Designing a nanobody against a DUF721 domain-containing protein

The starting design is a 113-residue nanobody that lies against a largely helical surface of its target, a DUF721 domain-containing protein from an uncultured bacterium. It uses both its framework and its three binding loops, CDR1, CDR2 and CDR3. All structures and binding effects described here are computed predictions, not measurements.

Target sequence: MNFNLNLKKFSQNSEIIISSLIFSKLKNFLTLKNKPELFPYISSIKNNNWIVFIKTSKPIVNTELKLFYEEIVELIKEAFATFWIEYKEVKVMFK

Starting nanobody: DVQLVESGGGLVQPGGSLRLSCAASESIFRDNLMAWYRQGPGEQRELVAVILTNGRPVYADSVKGRFTISRDNAKNMVYLLMSNLRPEDTAVYYCNRLAETPWGQGTQVTVSS

Co-folded model of the target and the binder:
Amino acid sequence: MNFNLNLKKFSQNSEIIISSLIFSKLKNFLTLKNKPELFPYISSIKNNNWIVFIKTSKPIVNTELKLFYEEIVELIKEAFATFWIEYKEVKVMFK
Amino acid sequence: DVQLVESGGGLVQPGGSLRLSCAASESIFRDNLMAWYRQGPGEQRELVAVILTNGRPVYADSVKGRFTISRDNAKNMVYLLMSNLRPEDTAVYYCNRLAETPWGQGTQVTVSS
Repeated sequence: MNFNLNLKKFSQNSEIIISSLIFSKLKNFLTLKNKPELFPYISSIKNNNWIVFIKTSKPIVNTELKLFYEEIVELIKEAFATFWIEYKEVKVMFK
Repeated sequence: DVQLVESGGGLVQPGGSLRLSCAASESIFRDNLMAWYRQGPGEQRELVAVILTNGRPVYADSVKGRFTISRDNAKNMVYLLMSNLRPEDTAVYYCNRLAETPWGQGTQVTVSS
């Protein structure tokens, strides 16, 4: 696909597109792991300088998600790749 | 099976309005961000607007304030209301989930006096 994703053409809210794609990938991932009940507790996903903050409403959900840390990093890399975003290292922080 | 059907295009004068419709299969539509793209003559396909699963829209700078994207989750439909159309909006318009295949045939929009 030859789709030019200069997100600067979306000067307002370009980050919400990225975070929403990560939400969608995470929902599909949790369904595949037979953990769909965790998804409603994920309240926000934000990207800041390739650190992705995943906020949940329950500390136990943070603990559950940390068990999948490397897989969650991989799906975030896929979301960045969808937009041809170059990154050095992706880190995830659960809040 | 046909997975994406765009419609509602046509010939319109500058300053005019059109409403595009997109019927998507459930597998393409459900729980996905949906988007409208366009491809002008001799140009690459470009992203125009995105509609989140909760109905929140996001627009390219070139169309913000003139275009309105919306979705009907019960009917698996996406819409693009285009207002104050300009010749540079002339393109084949496509809908899809964000950055994925397959593609529909698109619907032609031509803005000319």

Residues are numbered sequentially along each chain, not by an antibody scheme. In the binder's CDR1, Asp31 forms a salt bridge with target Lys27 and a backbone hydrogen bond to target Ser24. Binder Leu33 and, from CDR2, Leu52 both rest on target Ser20. Also in CDR2, Val58 sits against target Phe10, Asn13 and Ile17, while Leu98 in CDR3 meets target Phe83.

In the framework, Leu47 and Ala60 contact target Phe10, Tyr37 contacts target Phe3, and Glu46 pairs with target Lys9. Binder Asp61 hydrogen-bonds to target Lys9 and Ser11, and binder Lys64 to target Gln12. Each mutant below is made from the best design so far and compared with it, and every mutation is in the binder.

The first mutant changes aspartate 31 to tyrosine, leucine 33 to tyrosine and leucine 52 to methionine, replacing the partners of target Ser20, Ser24 and Lys27. Is it predicted to be a stronger binder?

Result: No, it is predicted to be weaker, and it cannot be placed reliably on the target. Tyrosine cannot form the salt bridge, and a ring may crowd target Ser20, but these explanations are inferences from chemistry.

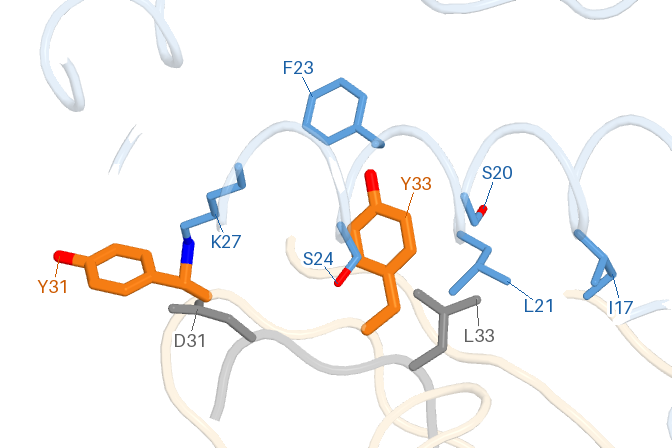
Leucine 33 and aspartate 31 to tyrosine, near target Ser20, Ser24 and Lys27, with old side chains gray, new ones orange and target residues blue. Here and below, any dashes link polar atoms that lie close in one sampled model; the text follows the consensus of the predictions, so the two can differ.

The next changes valine 58 to isoleucine, tyrosine 59 to tryptophan and leucine 98 to arginine. The valine touches target Phe10, Asn13 and Ile17, the tyrosine grazes Lys9 and Phe10, and the leucine meets Phe83. Does this reduce predicted binding?

Result: Yes, it reduces it, and the modelled arrangement is uncertain. A charge beside the nonpolar ring of target Phe83 is one plausible cause.

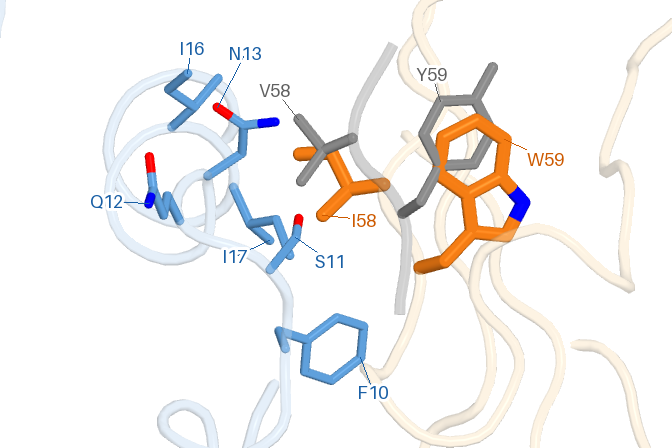
Valine 58 to isoleucine and tyrosine 59 to tryptophan, near target Phe10, Asn13 and Ile17.

Now take aspartate 31 to leucine, leucine 33 to glycine and leucine 52 to tyrosine, again opposite target Ser20, Ser24 and Lys27. Would these make the binder better?

Result: Probably not; it looks worse in the prediction, with no dependable placement. Losing both the charge and the side chain at position 33 may leave CDR1 poorly supported.

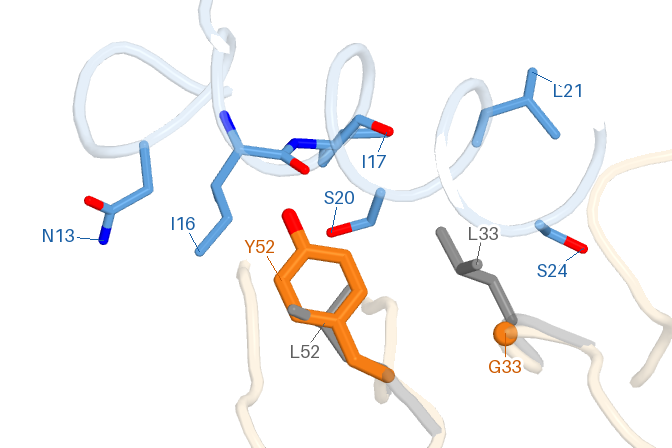
Leucine 52 to tyrosine and leucine 33 to glycine, overlaid on the earlier design's position near target Ile16, Ser20 and Leu21.

Consider leucine 33 to isoleucine and leucine 98 to tyrosine, where the leucines touch target Ser20 and Phe83 respectively. Is this mutant expected to bind more strongly?

Result: No, it is expected to bind more weakly, so the starting design stays. Its contacts cannot be assigned with confidence. Isoleucine branches closer to the backbone and tyrosine adds bulk, and either could disturb the fit.

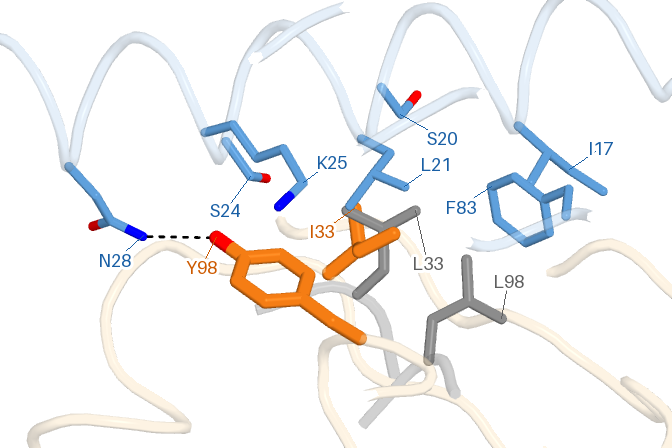
Leucine 98 to tyrosine and leucine 33 to isoleucine, near target Ser20, Leu21 and Phe83.

Another mutant changes threonine 53 to methionine and valine 58 to isoleucine, both in CDR2. The threonine has no lasting contact, while the valine sits on target Phe10, Asn13 and Ile17. Does this reduce computed binding?

Result: No, it increases it, and both mutations carry forward. Binder Met53 reaches target Ser24, and Ile58 keeps the valine's partners. Binder Leu47 and Trp103 also pick up target Leu5 and Phe3 respectively. The larger nonpolar side chains probably fill space, though neither can be credited alone. Ile58 also appeared in a losing mutant, so a loss does not condemn every mutation in it.

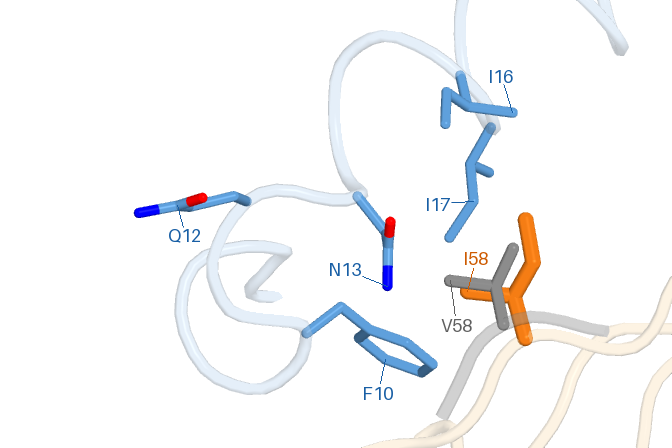
Valine 58 to isoleucine, near target Phe10, Asn13 and Ile17.

Next come tyrosine 59 to alanine, leucine 98 to isoleucine and alanine 99 to glycine. The tyrosine skims target Lys9 and Phe10, the leucine now touches target Leu21 and Phe83, and the alanine has no regular partner. Would these make the binder better?

Result: Probably, yes, and all three are kept. Binder Ile98 holds the same partners, Ala59 grazes target Phe10, Gly99 grazes target Thr82, and binder Val50 now settles against Phe10. Trimming side chains that contribute little may let their neighbors sit closer.

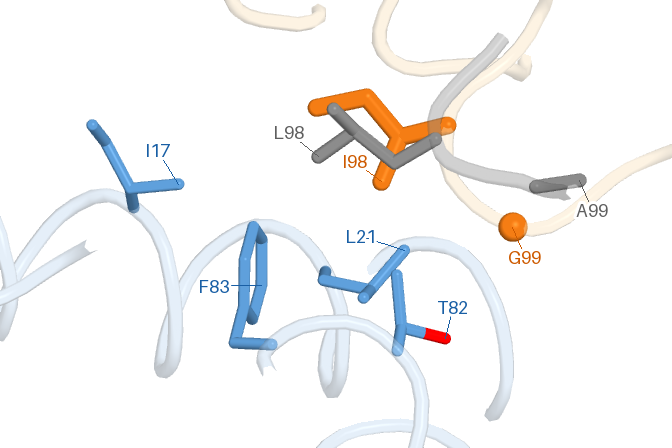
Leucine 98 to isoleucine and alanine 99 to glycine, near target Leu21, Thr82 and Phe83.

Try methionine 53 to phenylalanine with arginine 56 to threonine. In CDR2, the methionine rests on target Ser24 and the arginine brushes target Asn13 and Ile16. Is this a stronger binder in the model?

Result: No, it is modelled as weaker. Binder Phe53 contacts target Phe23 in place of Ser24, and Thr56 makes no consistent contact. A rigid ring may fit less well than flexible methionine, or threonine may be too short to reach.

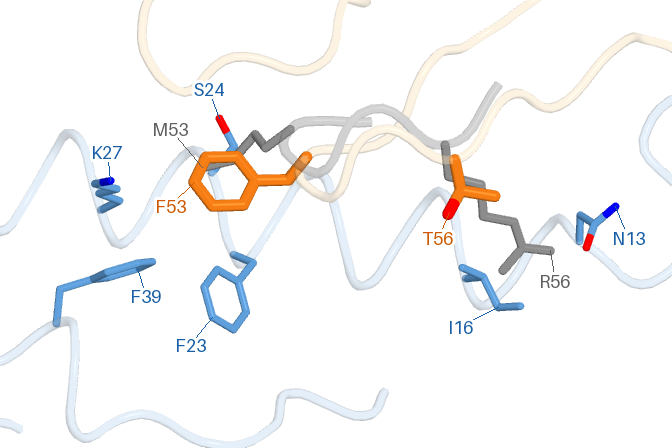
Methionine 53 to phenylalanine and arginine 56 to threonine, near target Asn13, Ile16, Phe23 and Ser24.

Now change valine 50 to methionine, alanine 59 to isoleucine and isoleucine 98 to leucine. In CDR2, the valine presses on target Phe10 and the alanine just reaches it, while the CDR3 isoleucine spans target Leu21 and Phe83. Does this reduce predicted binding?

Result: Yes, it does. Binder Met50 adds target Ile17, Ile59 still only grazes Phe10, and binder Asn32 gains a hydrogen bond to target Asn28. However, Leu98 lacks the contact with target Leu21. That loss, or crowding near Phe10, may outweigh the gains.

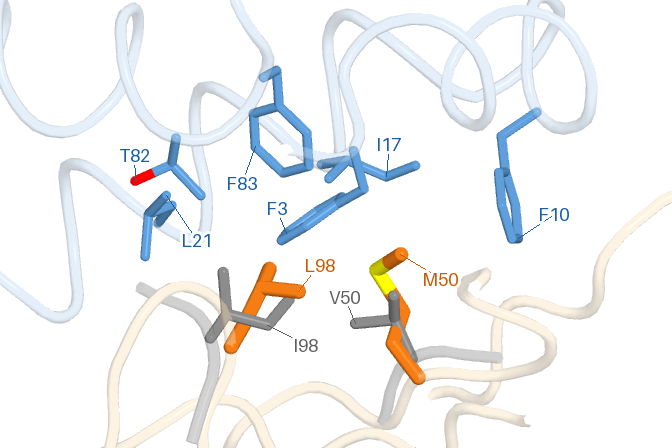
Isoleucine 98 to leucine and valine 50 to methionine, near target Phe10, Ile17, Leu21 and Phe83.

Consider leucine 52 to serine and alanine 59 to isoleucine. The leucine covers target Ser20, and the alanine lies at the edge of target Phe10. Would these make the binder better?

Result: Probably not; the prediction is worse. Binder Ser52 hardly reaches Ser20, Ile59 adds no contact, and binder Val50 leaves Phe10, although Met53 gains target Phe23, Lys27 and Phe39. Packing at Ser20 and Phe10 seems to matter more than those additions.

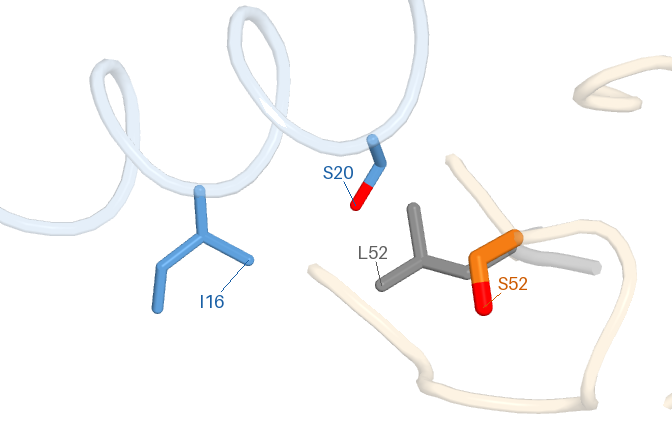
Leucine 52 to serine, near target Ile16 and Ser20.

Take aspartate 31 to leucine and leucine 52 to phenylalanine. The aspartate bonds to target Ser24 and both lies against and pairs with Lys27, while the leucine touches target Ser20. Is this mutant predicted to bind more strongly?

Result: No, it is predicted to be far weaker. Binder Leu31 keeps the backbone hydrogen bond and the packing but has no salt bridge. Binder Phe52 touches target Ile16 and Ser20, while Met53 loses target Ser24. The missing charge probably hurts, and the ring may displace its neighbor.

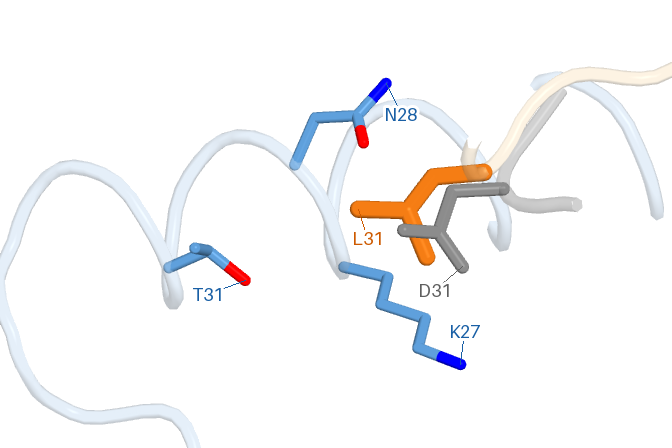
Aspartate 31 to leucine, near target Lys27, Asn28 and Thr31.

Another mutant changes arginine 30 to lysine in CDR1 and glutamate 100 to glycine in CDR3. Neither original residue keeps contact with the target. Does this reduce computed binding?

Result: No, it increases it, and both mutations carry forward. Binder Lys30 only brushes target Asn28, and Gly100 has no stable partner, so their own contacts do not explain the gain. Elsewhere, binder Asn32 hydrogen-bonds to Asn28 and Met53 adds target Phe23, suggesting that the loops settle differently.

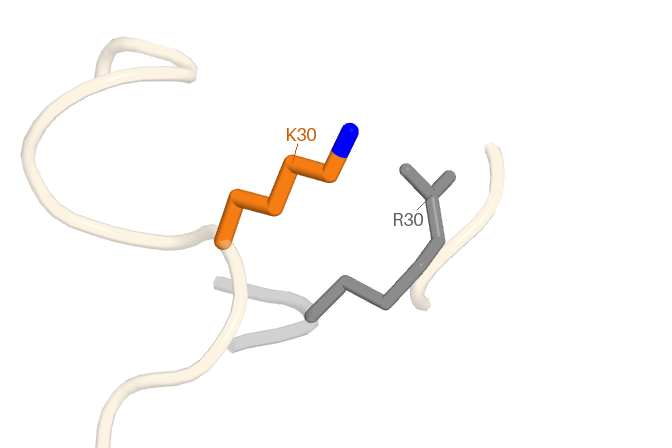
Arginine 30 to lysine, with no target residue close enough to be drawn.

Now return isoleucine 98 to leucine and glycine 99 to alanine. The isoleucine touches target Leu21 and Phe83, and the glycine skims target Thr82. Would these make the binder better?

Result: Probably not; it is computed to be worse. Binder Ala99 rests on Thr82 and binder Tyr37 on target Phe3, but Leu98 keeps only Phe83. Losing Leu21 may again be the cost. Leucine did reach it in an earlier design, so its fit seems to depend on its surroundings.

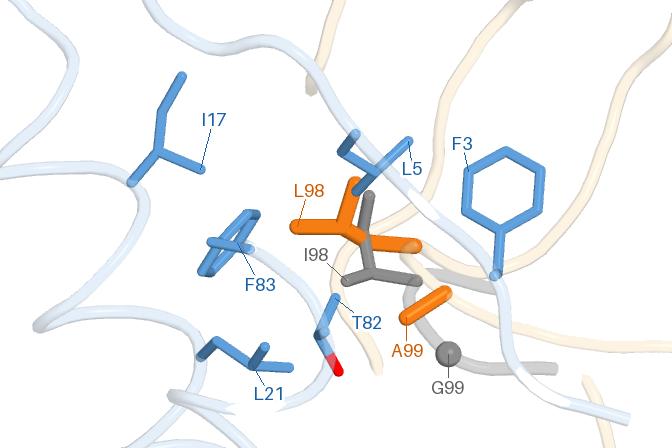
Isoleucine 98 to leucine and glycine 99 to alanine, near target Leu21, Thr82 and Phe83.

Try aspartate 31 to leucine with leucine 52 to isoleucine. The aspartate engages target Ser24 and Lys27, and the leucine target Ser20. Is this expected to be a stronger binder?

Result: No, it is expected to be weaker. Binder Ile52 keeps Ser20, and Leu31 lies against target Lys27 and Asn28, with backbone hydrogen bonds to Ser24 and Asn28. The salt bridge and the bond from binder Asn32 to Asn28 are both gone, and the new contacts apparently do not compensate.

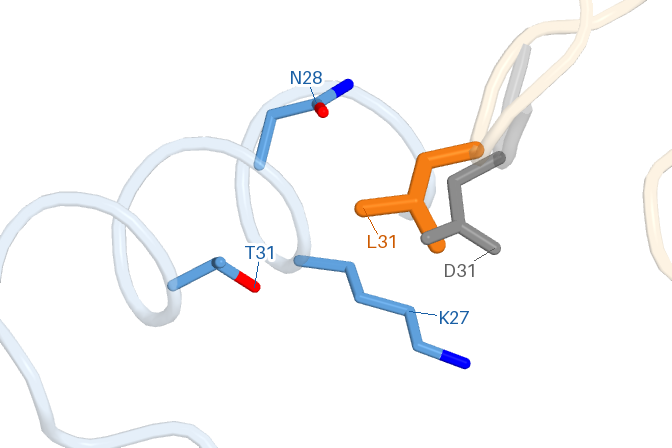
Aspartate 31 to leucine, beside target Lys27, Asn28 and Thr31.

Next come asparagine 32 to arginine, arginine 56 to glycine and isoleucine 98 to arginine. The asparagine bonds to target Asn28, the arginine now leans on target Ile16, and the isoleucine spans target Leu21 and Phe83. Does this reduce predicted binding?

Result: Yes, greatly, and no trustworthy arrangement emerges. Arginine at position 98 again brings a charge to a nonpolar patch, though disrupting the other contacts could matter as much.

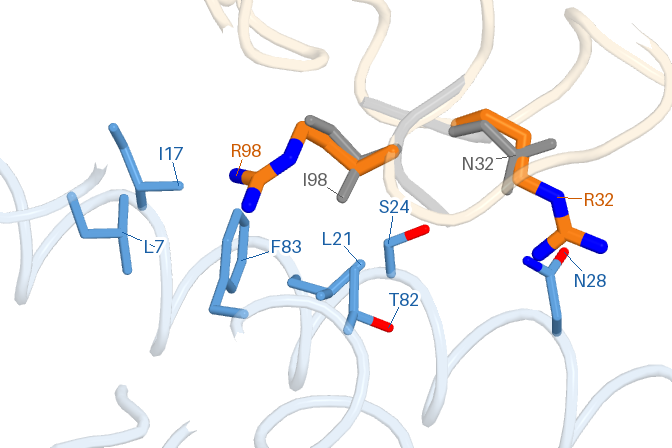
Isoleucine 98 and asparagine 32 to arginine, overlaid on the earlier design's position near target Leu21, Asn28 and Phe83.

Consider leucine 33 to asparagine and isoleucine 58 to leucine. The leucine now touches target Ser20 and Leu21, and the isoleucine target Phe10, Asn13 and Ile17. Would these make the binder better?

Result: Probably not; it looks far worse in the prediction. Binder Asn33 touches Ser20 and hydrogen-bonds to its backbone but loses Leu21. Binder Leu58 keeps the same partners, and Asn32 gains a bond to target Ser24. The hydrogen bonds may not repay the cost of burying a polar group, and the altered shape at position 58 may contribute.

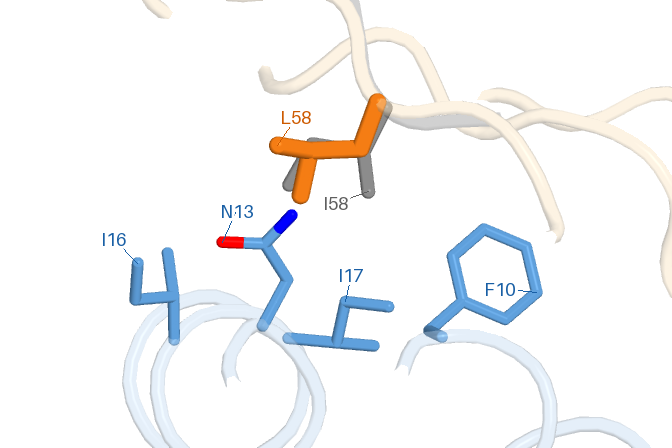
Isoleucine 58 to leucine, near target Phe10, Asn13 and Ile17.

At the same positions, take leucine 33 to phenylalanine, opposite target Ser20 and Leu21, and isoleucine 58 to aspartate, opposite target Phe10, Asn13 and Ile17. Is this mutant predicted to bind more strongly?

Result: No, it is predicted to be far weaker, and its position on the target is uncertain. The ring may be too bulky, and aspartate probably pays heavily to shed water beside nonpolar residues.

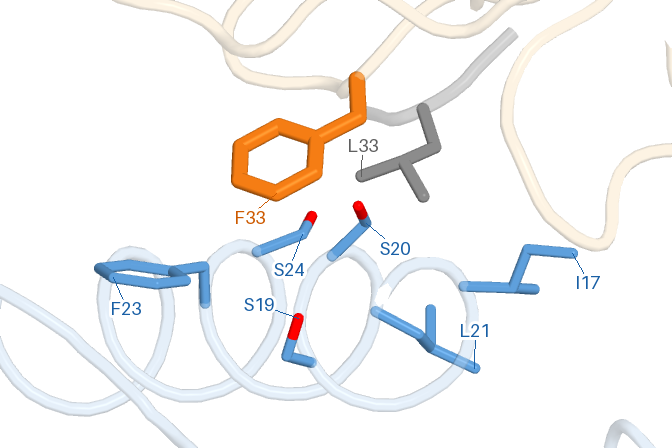
Leucine 33 to phenylalanine, near target Ile17, Ser20 and Leu21.

The best design overall carries arginine 30 to lysine, threonine 53 to methionine, valine 58 to isoleucine, tyrosine 59 to alanine, leucine 98 to isoleucine, alanine 99 to glycine and glutamate 100 to glycine. It is predicted to be far better than the start, and its interface is modelled with confidence.

Final nanobody: DVQLVESGGGLVQPGGSLRLSCAASESIFKDNLMAWYRQGPGEQRELVAVILMNGRPIAADSVKGRFTISRDNAKNMVYLLMSNLRPEDTAVYYCNRIGGTPWGQGTQVTVSS

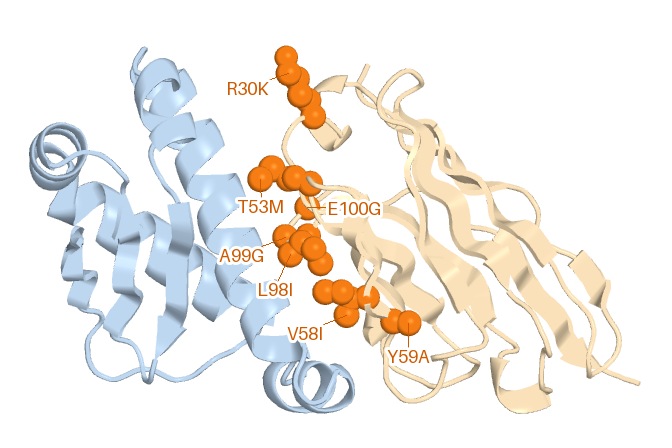
The whole final complex, with the target pale blue, the binder pale orange and side chains that differ from the start as orange spheres.

Because the mutations come in groups, the preference at any one position is an inference. The predictions favor medium-sized nonpolar side chains along the target's hydrophobic surface: binder Ile58 against target Phe10 and Ile17, binder Ile98 against target Leu21 and Phe83, binder Leu33 and Leu52 around target Ser20, and binder Met53 against target Phe23 and Ser24. Binder Leu47, Val50 and Ala60 complete the packing around Phe10, and binder Arg56 reaches target Ile16.

The favored design also keeps polar contacts at both ends, with binder Asp31 and Asn32 facing target Lys27 and Asn28, and binder Glu46 and Asp61, neither of them varied, facing target Lys9 and Ser11. It has small residues at binder positions 59, 99 and 100. The predictions argue against a charge at 58 or 98, aromatic rings at 33, 52, 53 or 98, small or polar replacements for the leucines at 33 and 52, and giving up the salt bridge at 31 for more packing.